The target is a MarR-type winged helix-turn-helix domain from an archaeon, a family best known for DNA-binding transcriptional regulators. The site poses a mixed problem. Its middle is greasy and partly aromatic, built from Val4, Phe7, Ile12, Leu17, Cys20, Ala21, Trp106, Val110, Ala113 and Ile114. Around that lie positive charges, Arg11, Lys98 and Arg101, with Asp16 as a lone negative one. A binder has to bury nonpolar surface while placing charge correctly at the rim.

Target sequence: MIKVITFSCKRISKGDLIKCAFALNKTEYNLLIFLLENDKKYTASQISELMRLDRTTIQKAVKDLVGKGLVVRLQRNIRGGGYTFLYAINGKEDIKGKIKRVIHTWCKGVEEAISDL

The starting design is a small helical protein. Helix 1 sets its Phe7, Leu10 and Val14 against the greasy middle, and its Asn11 hydrogen-bonds to the target's Trp106. Helix 2 adds Val23, Phe26, Met30, Phe33 and Phe34. Acidic residues Asp1, Asp20 and Glu22 pair with the target's arginines.

Starting design: DEELEEFLRLNLSVAKNSSDDEVVSFGISMLYFFYQEGEMSREEVERMLREIKEAQKLSPEAQKAIDSYLKYVEENQ

Every structure and every binding effect described here is computed; none has been measured in a laboratory. Each step is compared with the baseline, meaning the best design so far.

**Step 1: F33M**

The edit F33M, on helix 2, is expected to help, and it becomes part of the baseline. Phe33 lies against the target's Asp16 and Cys20, and Met33 covers the same pair. A plausible reason is that a flexible, unbranched side chain suits this spot better than a rigid ring, though the contacts themselves hardly change. The binder's Glu37 also ends up near Asp16, where two negative charges should repel.

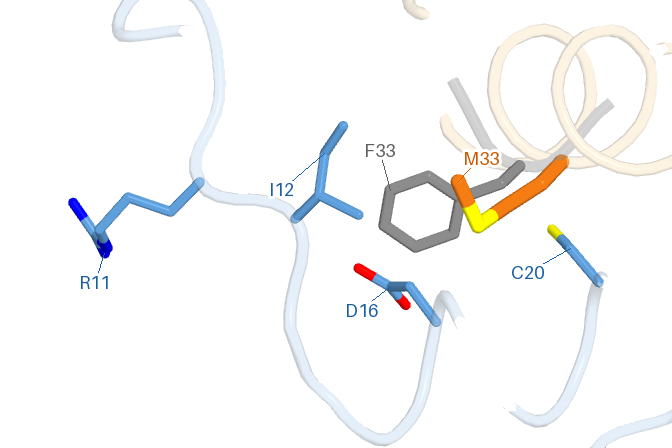
Close-up of F33M beside the target's Arg11, Ile12, Asp16 and Cys20, with the old side chain in gray, the new one in orange and target residues in blue. These views use one predicted model apiece and draw its polar contacts as dashes; the text counts only contacts that most of the models share.

**Step 2: S25A**

S25A, also on helix 2, is expected to leave binding about where it was, so the baseline stays unchanged. Ser25 only grazes the target's Cys20, and Ala25 does the same. With so little contact at stake, swapping a small polar side chain for a small nonpolar one probably has little to act on.

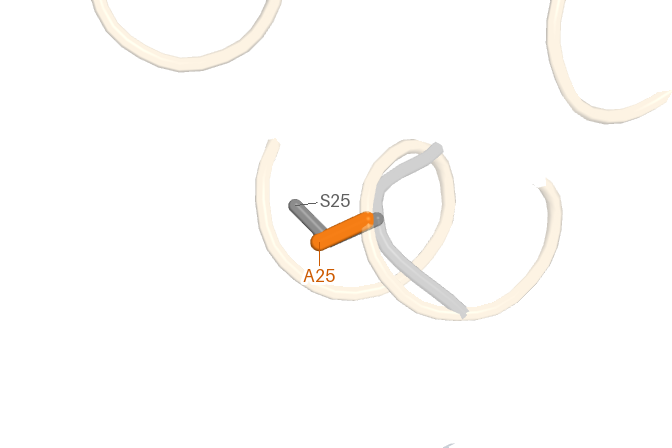
Close-up of S25A, with no target residue near enough to be drawn.

**Step 3: E3Q and L4M**

Two neighbors on helix 1 change together, E3Q and L4M, and the pair is expected to hurt; the baseline is kept. In the baseline model, Glu3 has only a light touch on the target's Ser8, and Leu4 has no lasting contact. Afterwards Gln3 rests against the target's Phe7, while Met4 lightly meets Phe7 and Ser8. The contacts look slightly richer, so they don't explain the loss, and the two edits can't be separated.

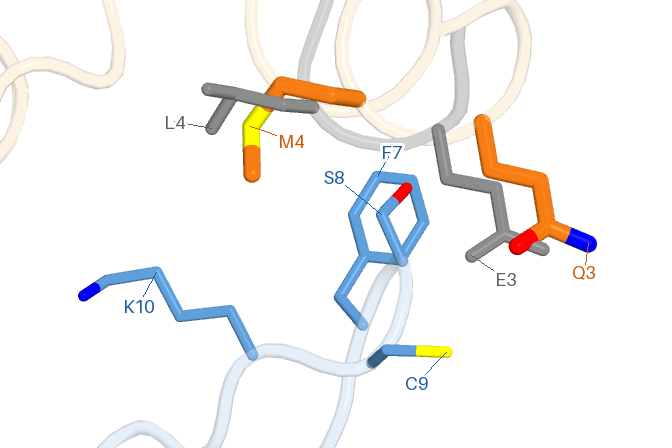
Close-up of E3Q and L4M near the target's Phe7, Ser8, Cys9 and Lys10.

**Step 4: E22D and E37R**

E22D and E37R, both on helix 2, are made together and are expected to help, so both enter the baseline. Asp22 keeps the salt bridges that Glu22 makes with the target's Lys98 and Arg101. At position 37 the charge flips. Glu37 pairs with Lys10 but sits near the like-charged Asp16; Arg37 forms a salt bridge with Asp16 and its side chain hydrogen-bonds to the backbone of Arg11, at the price of lying close to that residue's positive charge. Trading repulsion for attraction at Asp16 may contribute, but nothing here isolates either edit.

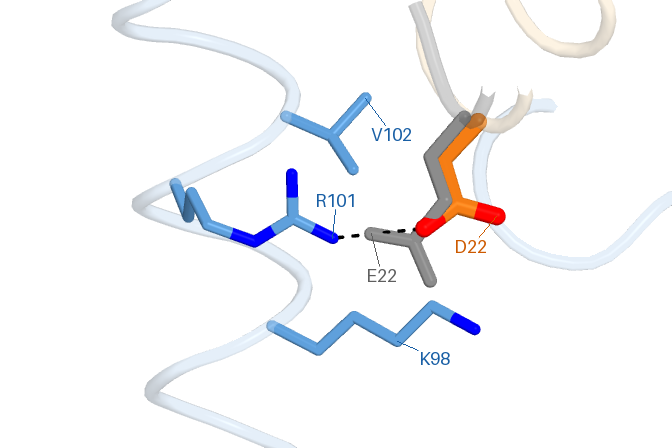
Close-up of E22D facing the target's Lys98, Arg101 and Val102.

**Step 5: S29I**

S29I, in the middle of helix 2, is expected to hurt badly, and the baseline stands. Ser29 sits against the target's Cys20. Ile29 keeps that contact and reaches Ala23 as well, but the binder's Met30 loses its own hold on Cys20. The likely problem is bulk: a larger, branched side chain may crowd a place that suits a small one.

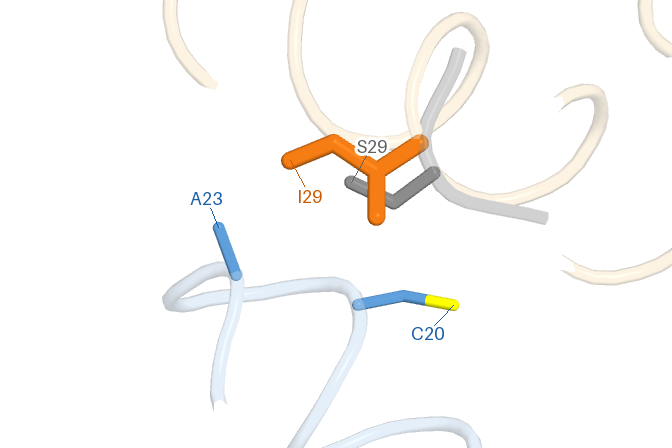
Close-up of S29I against the target's Cys20 and Ala23.

**Step 6: N11W**

With N11W, on helix 1, binding is expected to suffer greatly; the edit is not carried forward. Asn11 hydrogen-bonds to the target's Trp106. Trp11 stacks up against that same residue without the hydrogen bond, and at the end of the helix Asp1 loses its salt bridge with Arg11 while Glu3 and Leu4 lose Phe7. Losing a polar partner for Trp106 probably matters more than gaining aromatic surface.

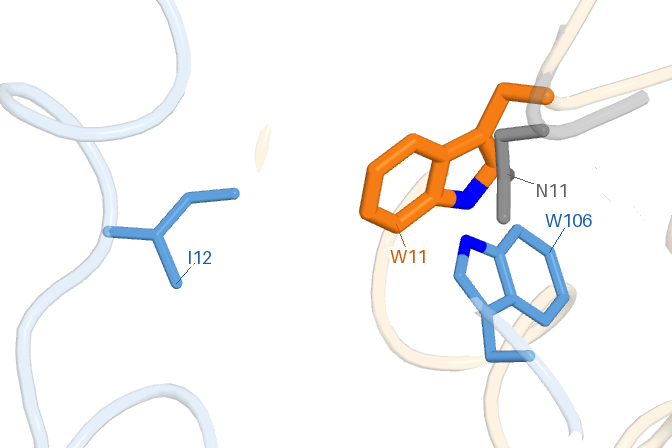
Close-up of N11W beside the target's Ile12 and Trp106.

**Step 7: S13K and V23W**

S13K on helix 1 and V23W on helix 2 go in together, and the result is expected to hurt severely, leaving the baseline as it was. Ser13 merely skims the target's Ala113, whereas Val23 nestles against Val102, Thr105 and Trp106. With both edits the model no longer settles on a trustworthy placement, so the new contacts can't be read. Tryptophan is far larger than valine, and lysine brings charge toward a nonpolar residue; either could be to blame.

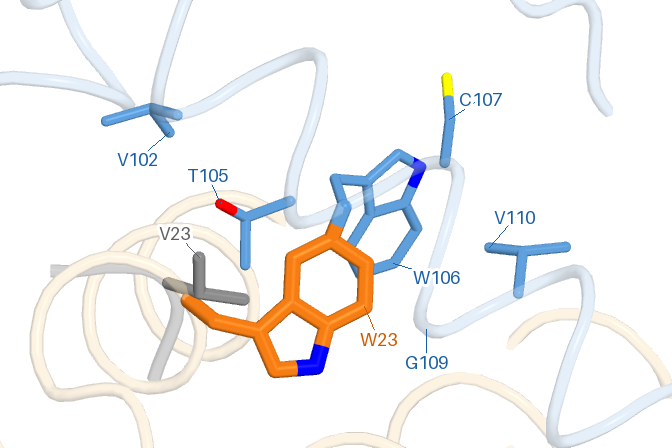
Close-up of V23W near the target's Val102, Thr105, Trp106, Cys107, Gly109 and Val110.

**Step 8: I28V**

I28V, on helix 2, is expected to change almost nothing, and the baseline is retained. Neither Ile28 nor Val28 makes a lasting contact with the target. The binder's Val23 does lose its touch on Val102, with no clear cost. This is a mild trim of one nonpolar side chain to another, away from the interface.

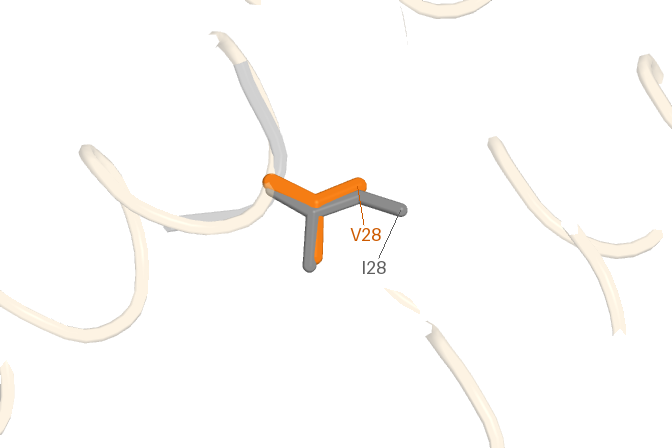
Close-up of I28V, with no target residue near enough to be drawn.

**Step 9: E3W and N11H**

E3W and N11H, both on helix 1, are expected to do great harm as a pair, so neither is kept. Trp3 still leans on the target's Phe7, as Glu3 does. His11 lies against Trp106 but lacks the hydrogen bond of Asn11. Asp1 also gives up its salt bridge with Arg11, and Leu4 its contact with Phe7. The missing hydrogen bond is a reasonable suspect, though E3W may share the blame.

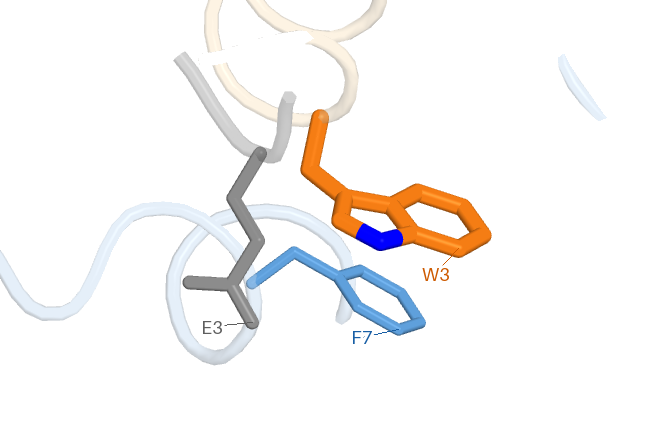
Close-up of E3W by the target's Phe7, with the old binder laid onto the new pose.

**Step 10: N11L**

N11L, tested alone, is expected to hurt by a wide margin; the baseline holds. Leu11 cannot hydrogen-bond through its side chain and only brushes the target's Trp106. Elsewhere, Asp22 loses its salt bridge with Lys98 and Val23 its contact with Val102. As with tryptophan here, the simplest inference is that this position needs a polar group for Trp106.

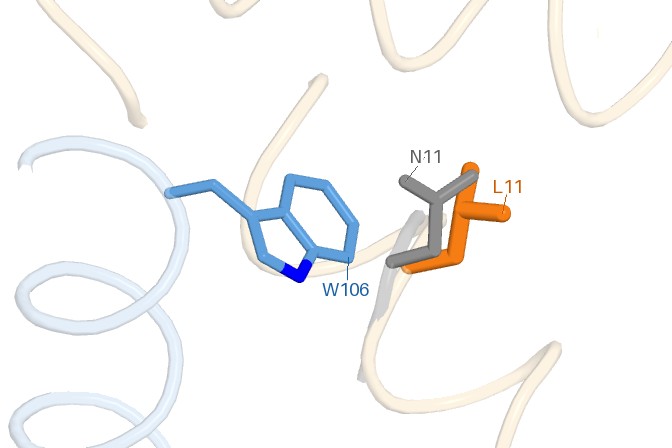
Close-up of N11L near the target's Trp106.

**Step 11: L4P**

L4P, near the start of helix 1, is expected to hurt, and the baseline is unchanged. Leu4 covers the target's Phe7; Pro4 makes no lasting contact. Asp1 and Glu3 lose their contacts too, with Arg11 and Phe7 respectively, while Phe34 and Glu39 pick up Lys10. The loss of nonpolar cover over Phe7 is the likeliest cause.

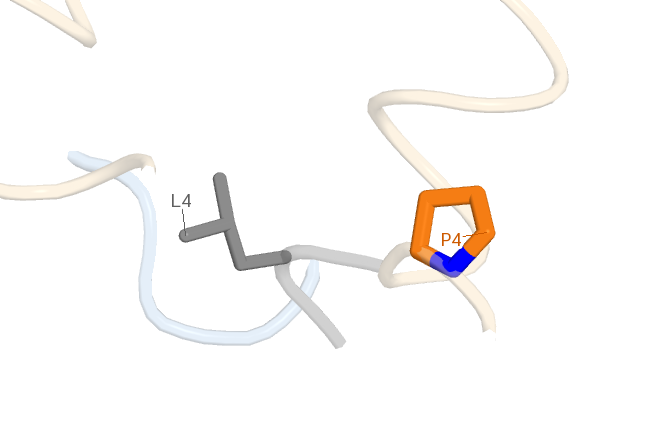
Close-up of L4P, with the old binder laid onto the new pose and no target residue near enough to be drawn.

**Step 12: D1S and M30L**

D1S, in the leading loop, and M30L, on helix 2, together are expected to make no real difference, so the baseline stays. Ser1 gives up the salt bridge that Asp1 makes with the target's Arg11. Leu30 keeps Met30's contacts with Cys20 and Trp106, as one medium-sized nonpolar side chain replacing another plausibly would. Either the salt bridge adds little, or M30L offsets its loss.

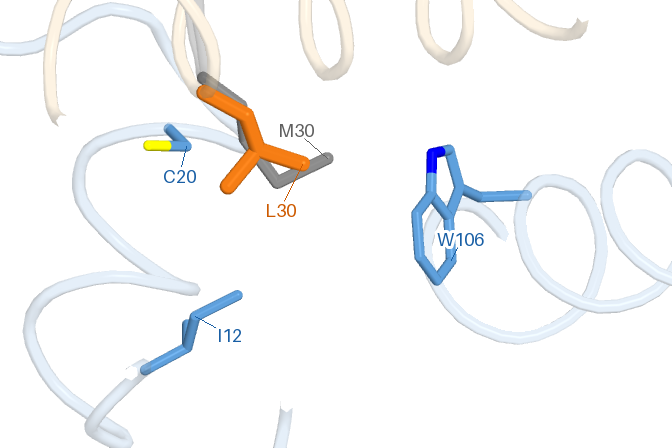
Close-up of M30L against the target's Ile12, Cys20 and Trp106.

**Step 13: F26I**

F26I, on helix 2, is expected to weaken binding drastically, and the baseline is kept. Phe26 reaches across the target's Leu17, Cys20, Ala21, Val102 and Trp106. Ile26 holds on to Ala21, Val102 and Trp106 but lets go of Leu17 and Cys20. The hydrogen bond from Asn11 to Trp106 disappears as well. The smaller side chain probably leaves part of the greasy pocket unfilled.

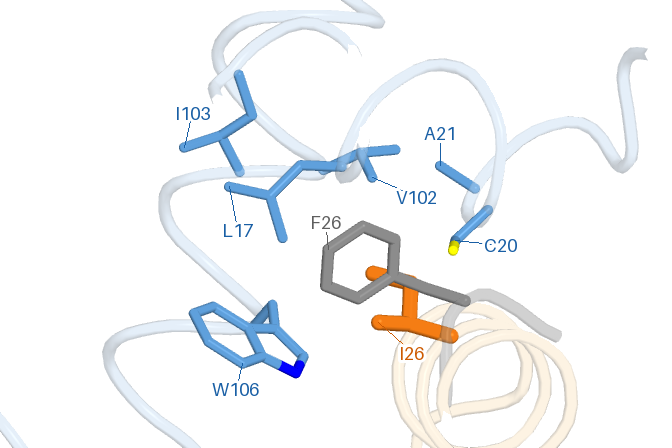
Close-up of F26I among the target's Leu17, Cys20, Ala21, Val102, Ile103 and Trp106.

**Step 14: V14M and M33I**

V14M on helix 1 and M33I on helix 2 are combined, and the outcome is expected to be much worse binding; the baseline survives. Met14 stays against the target's Trp106 and Gly109 but loses Val110. Ile33 touches Asp16 and Cys20 just as Met33 does. The longer side chain at 14 may fit poorly, yet the pair can't be untangled.

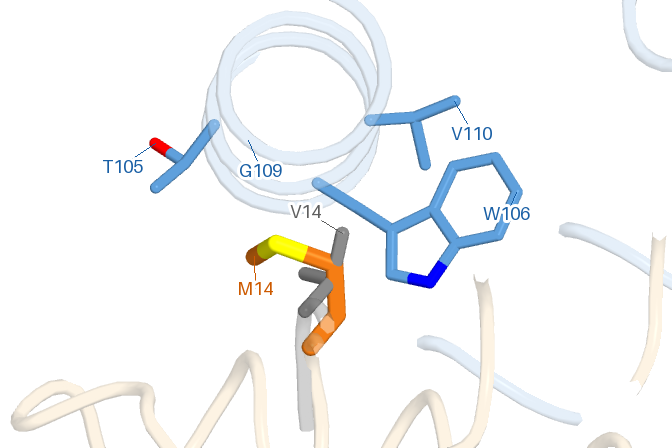
Close-up of V14M near the target's Thr105, Trp106, Gly109 and Val110.

**Step 15: D1Y and S13V**

D1Y in the leading loop and S13V on helix 1, taken together, are expected to hurt, so the baseline is untouched. Tyr1 has no lasting contact in place of Asp1's salt bridge with the target's Arg11. Val13 gains a nonpolar contact with Ala113 that Ser13 scarcely has. Lost charge pairing could contribute, but D1S gave up the same bridge without an expected penalty alongside M30L, so the cause remains open.

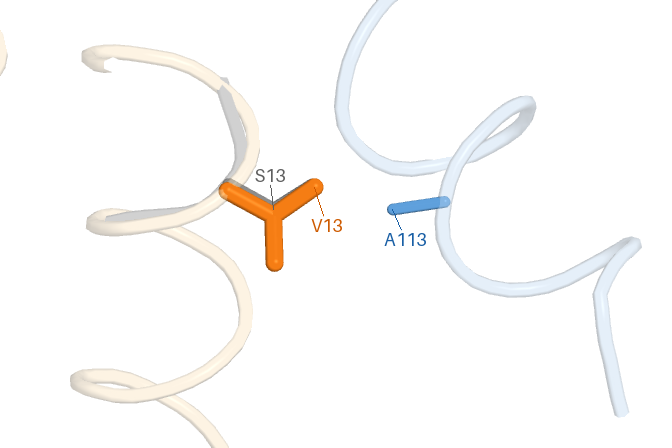
Close-up of S13V beside the target's Ala113.

**Step 16: D1E and M30H**

D1E, in the leading loop, and M30H, on helix 2, arrive together and are expected to hurt severely; the baseline is not replaced. The model finds no dependable placement, so the new contacts are unknown. Glu1 preserves the negative charge of Asp1, whereas His30 puts a polar ring where Met30 meets the target's Cys20 and Trp106. That makes M30H the likelier culprit, without proving it.

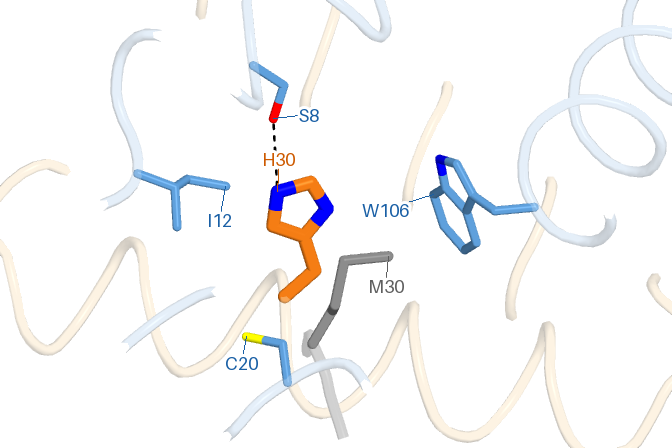
Close-up of M30H near the target's Ser8, Ile12, Cys20 and Trp106.

**Step 17: E39D**

E39D, in the loop after helix 2, is expected to have next to no effect, and the baseline remains. Glu39 and Asp39 both form a salt bridge with the target's Arg11. The charge is the same and only the length differs, which fits the flat result.

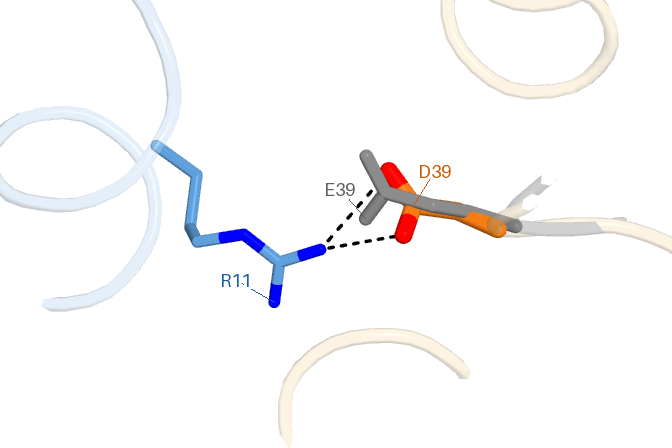
Close-up of E39D facing the target's Arg11.

**Where the design ends up**

The best design carries F33M, E22D and E37R, and it is expected to bind far better than the starting design.

Final design: DEELEEFLRLNLSVAKNSSDDDVVSFGISMLYMFYQRGEMSREEVERMLREIKEAQKLSPEAQKAIDSYLKYVEENQ

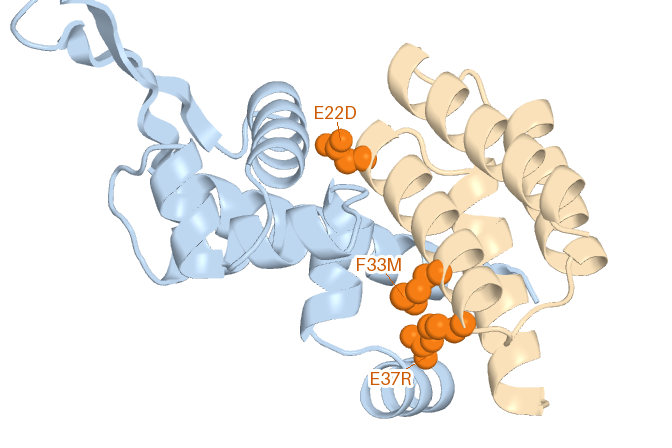
The whole final complex, with the target in pale blue, the binder in pale orange and the side chains that differ from the start shown as orange spheres.

**What this target wants from a binder**

The predictions favor a nonpolar core with one well-placed polar contact. Position 26 wants a large aromatic side chain, since isoleucine there is expected to cost a great deal. Position 11 wants asparagine, hydrogen-bonded to the target's Trp106: tryptophan and leucine each fail alone, and histidine fails alongside E3W. Leucine at position 4 is favored over proline, and methionine there is doubtful, having been tried only with E3Q.

On helix 2, position 29 wants a small side chain such as serine. Position 30 seems to accept methionine or leucine, while histidine is suspect. Methionine is preferred to phenylalanine at 33; isoleucine there is unresolved. Valine at 14 and 23 is the safer choice, because the larger replacements were tried only in pairs that did badly.

At the rim, the predictions favor acids facing Lys98, Arg101 and Arg11, and a positive residue near Asp16, though the support for Arg37 comes from a paired step. Aspartate and glutamate look interchangeable at 39. The value of the salt bridge from position 1 is uncertain. Positions 25 and 28 tolerate small changes and offer little leverage. What to avoid is bulk at 29, loss of the polar group at 11, and shrinking the aromatic at 26.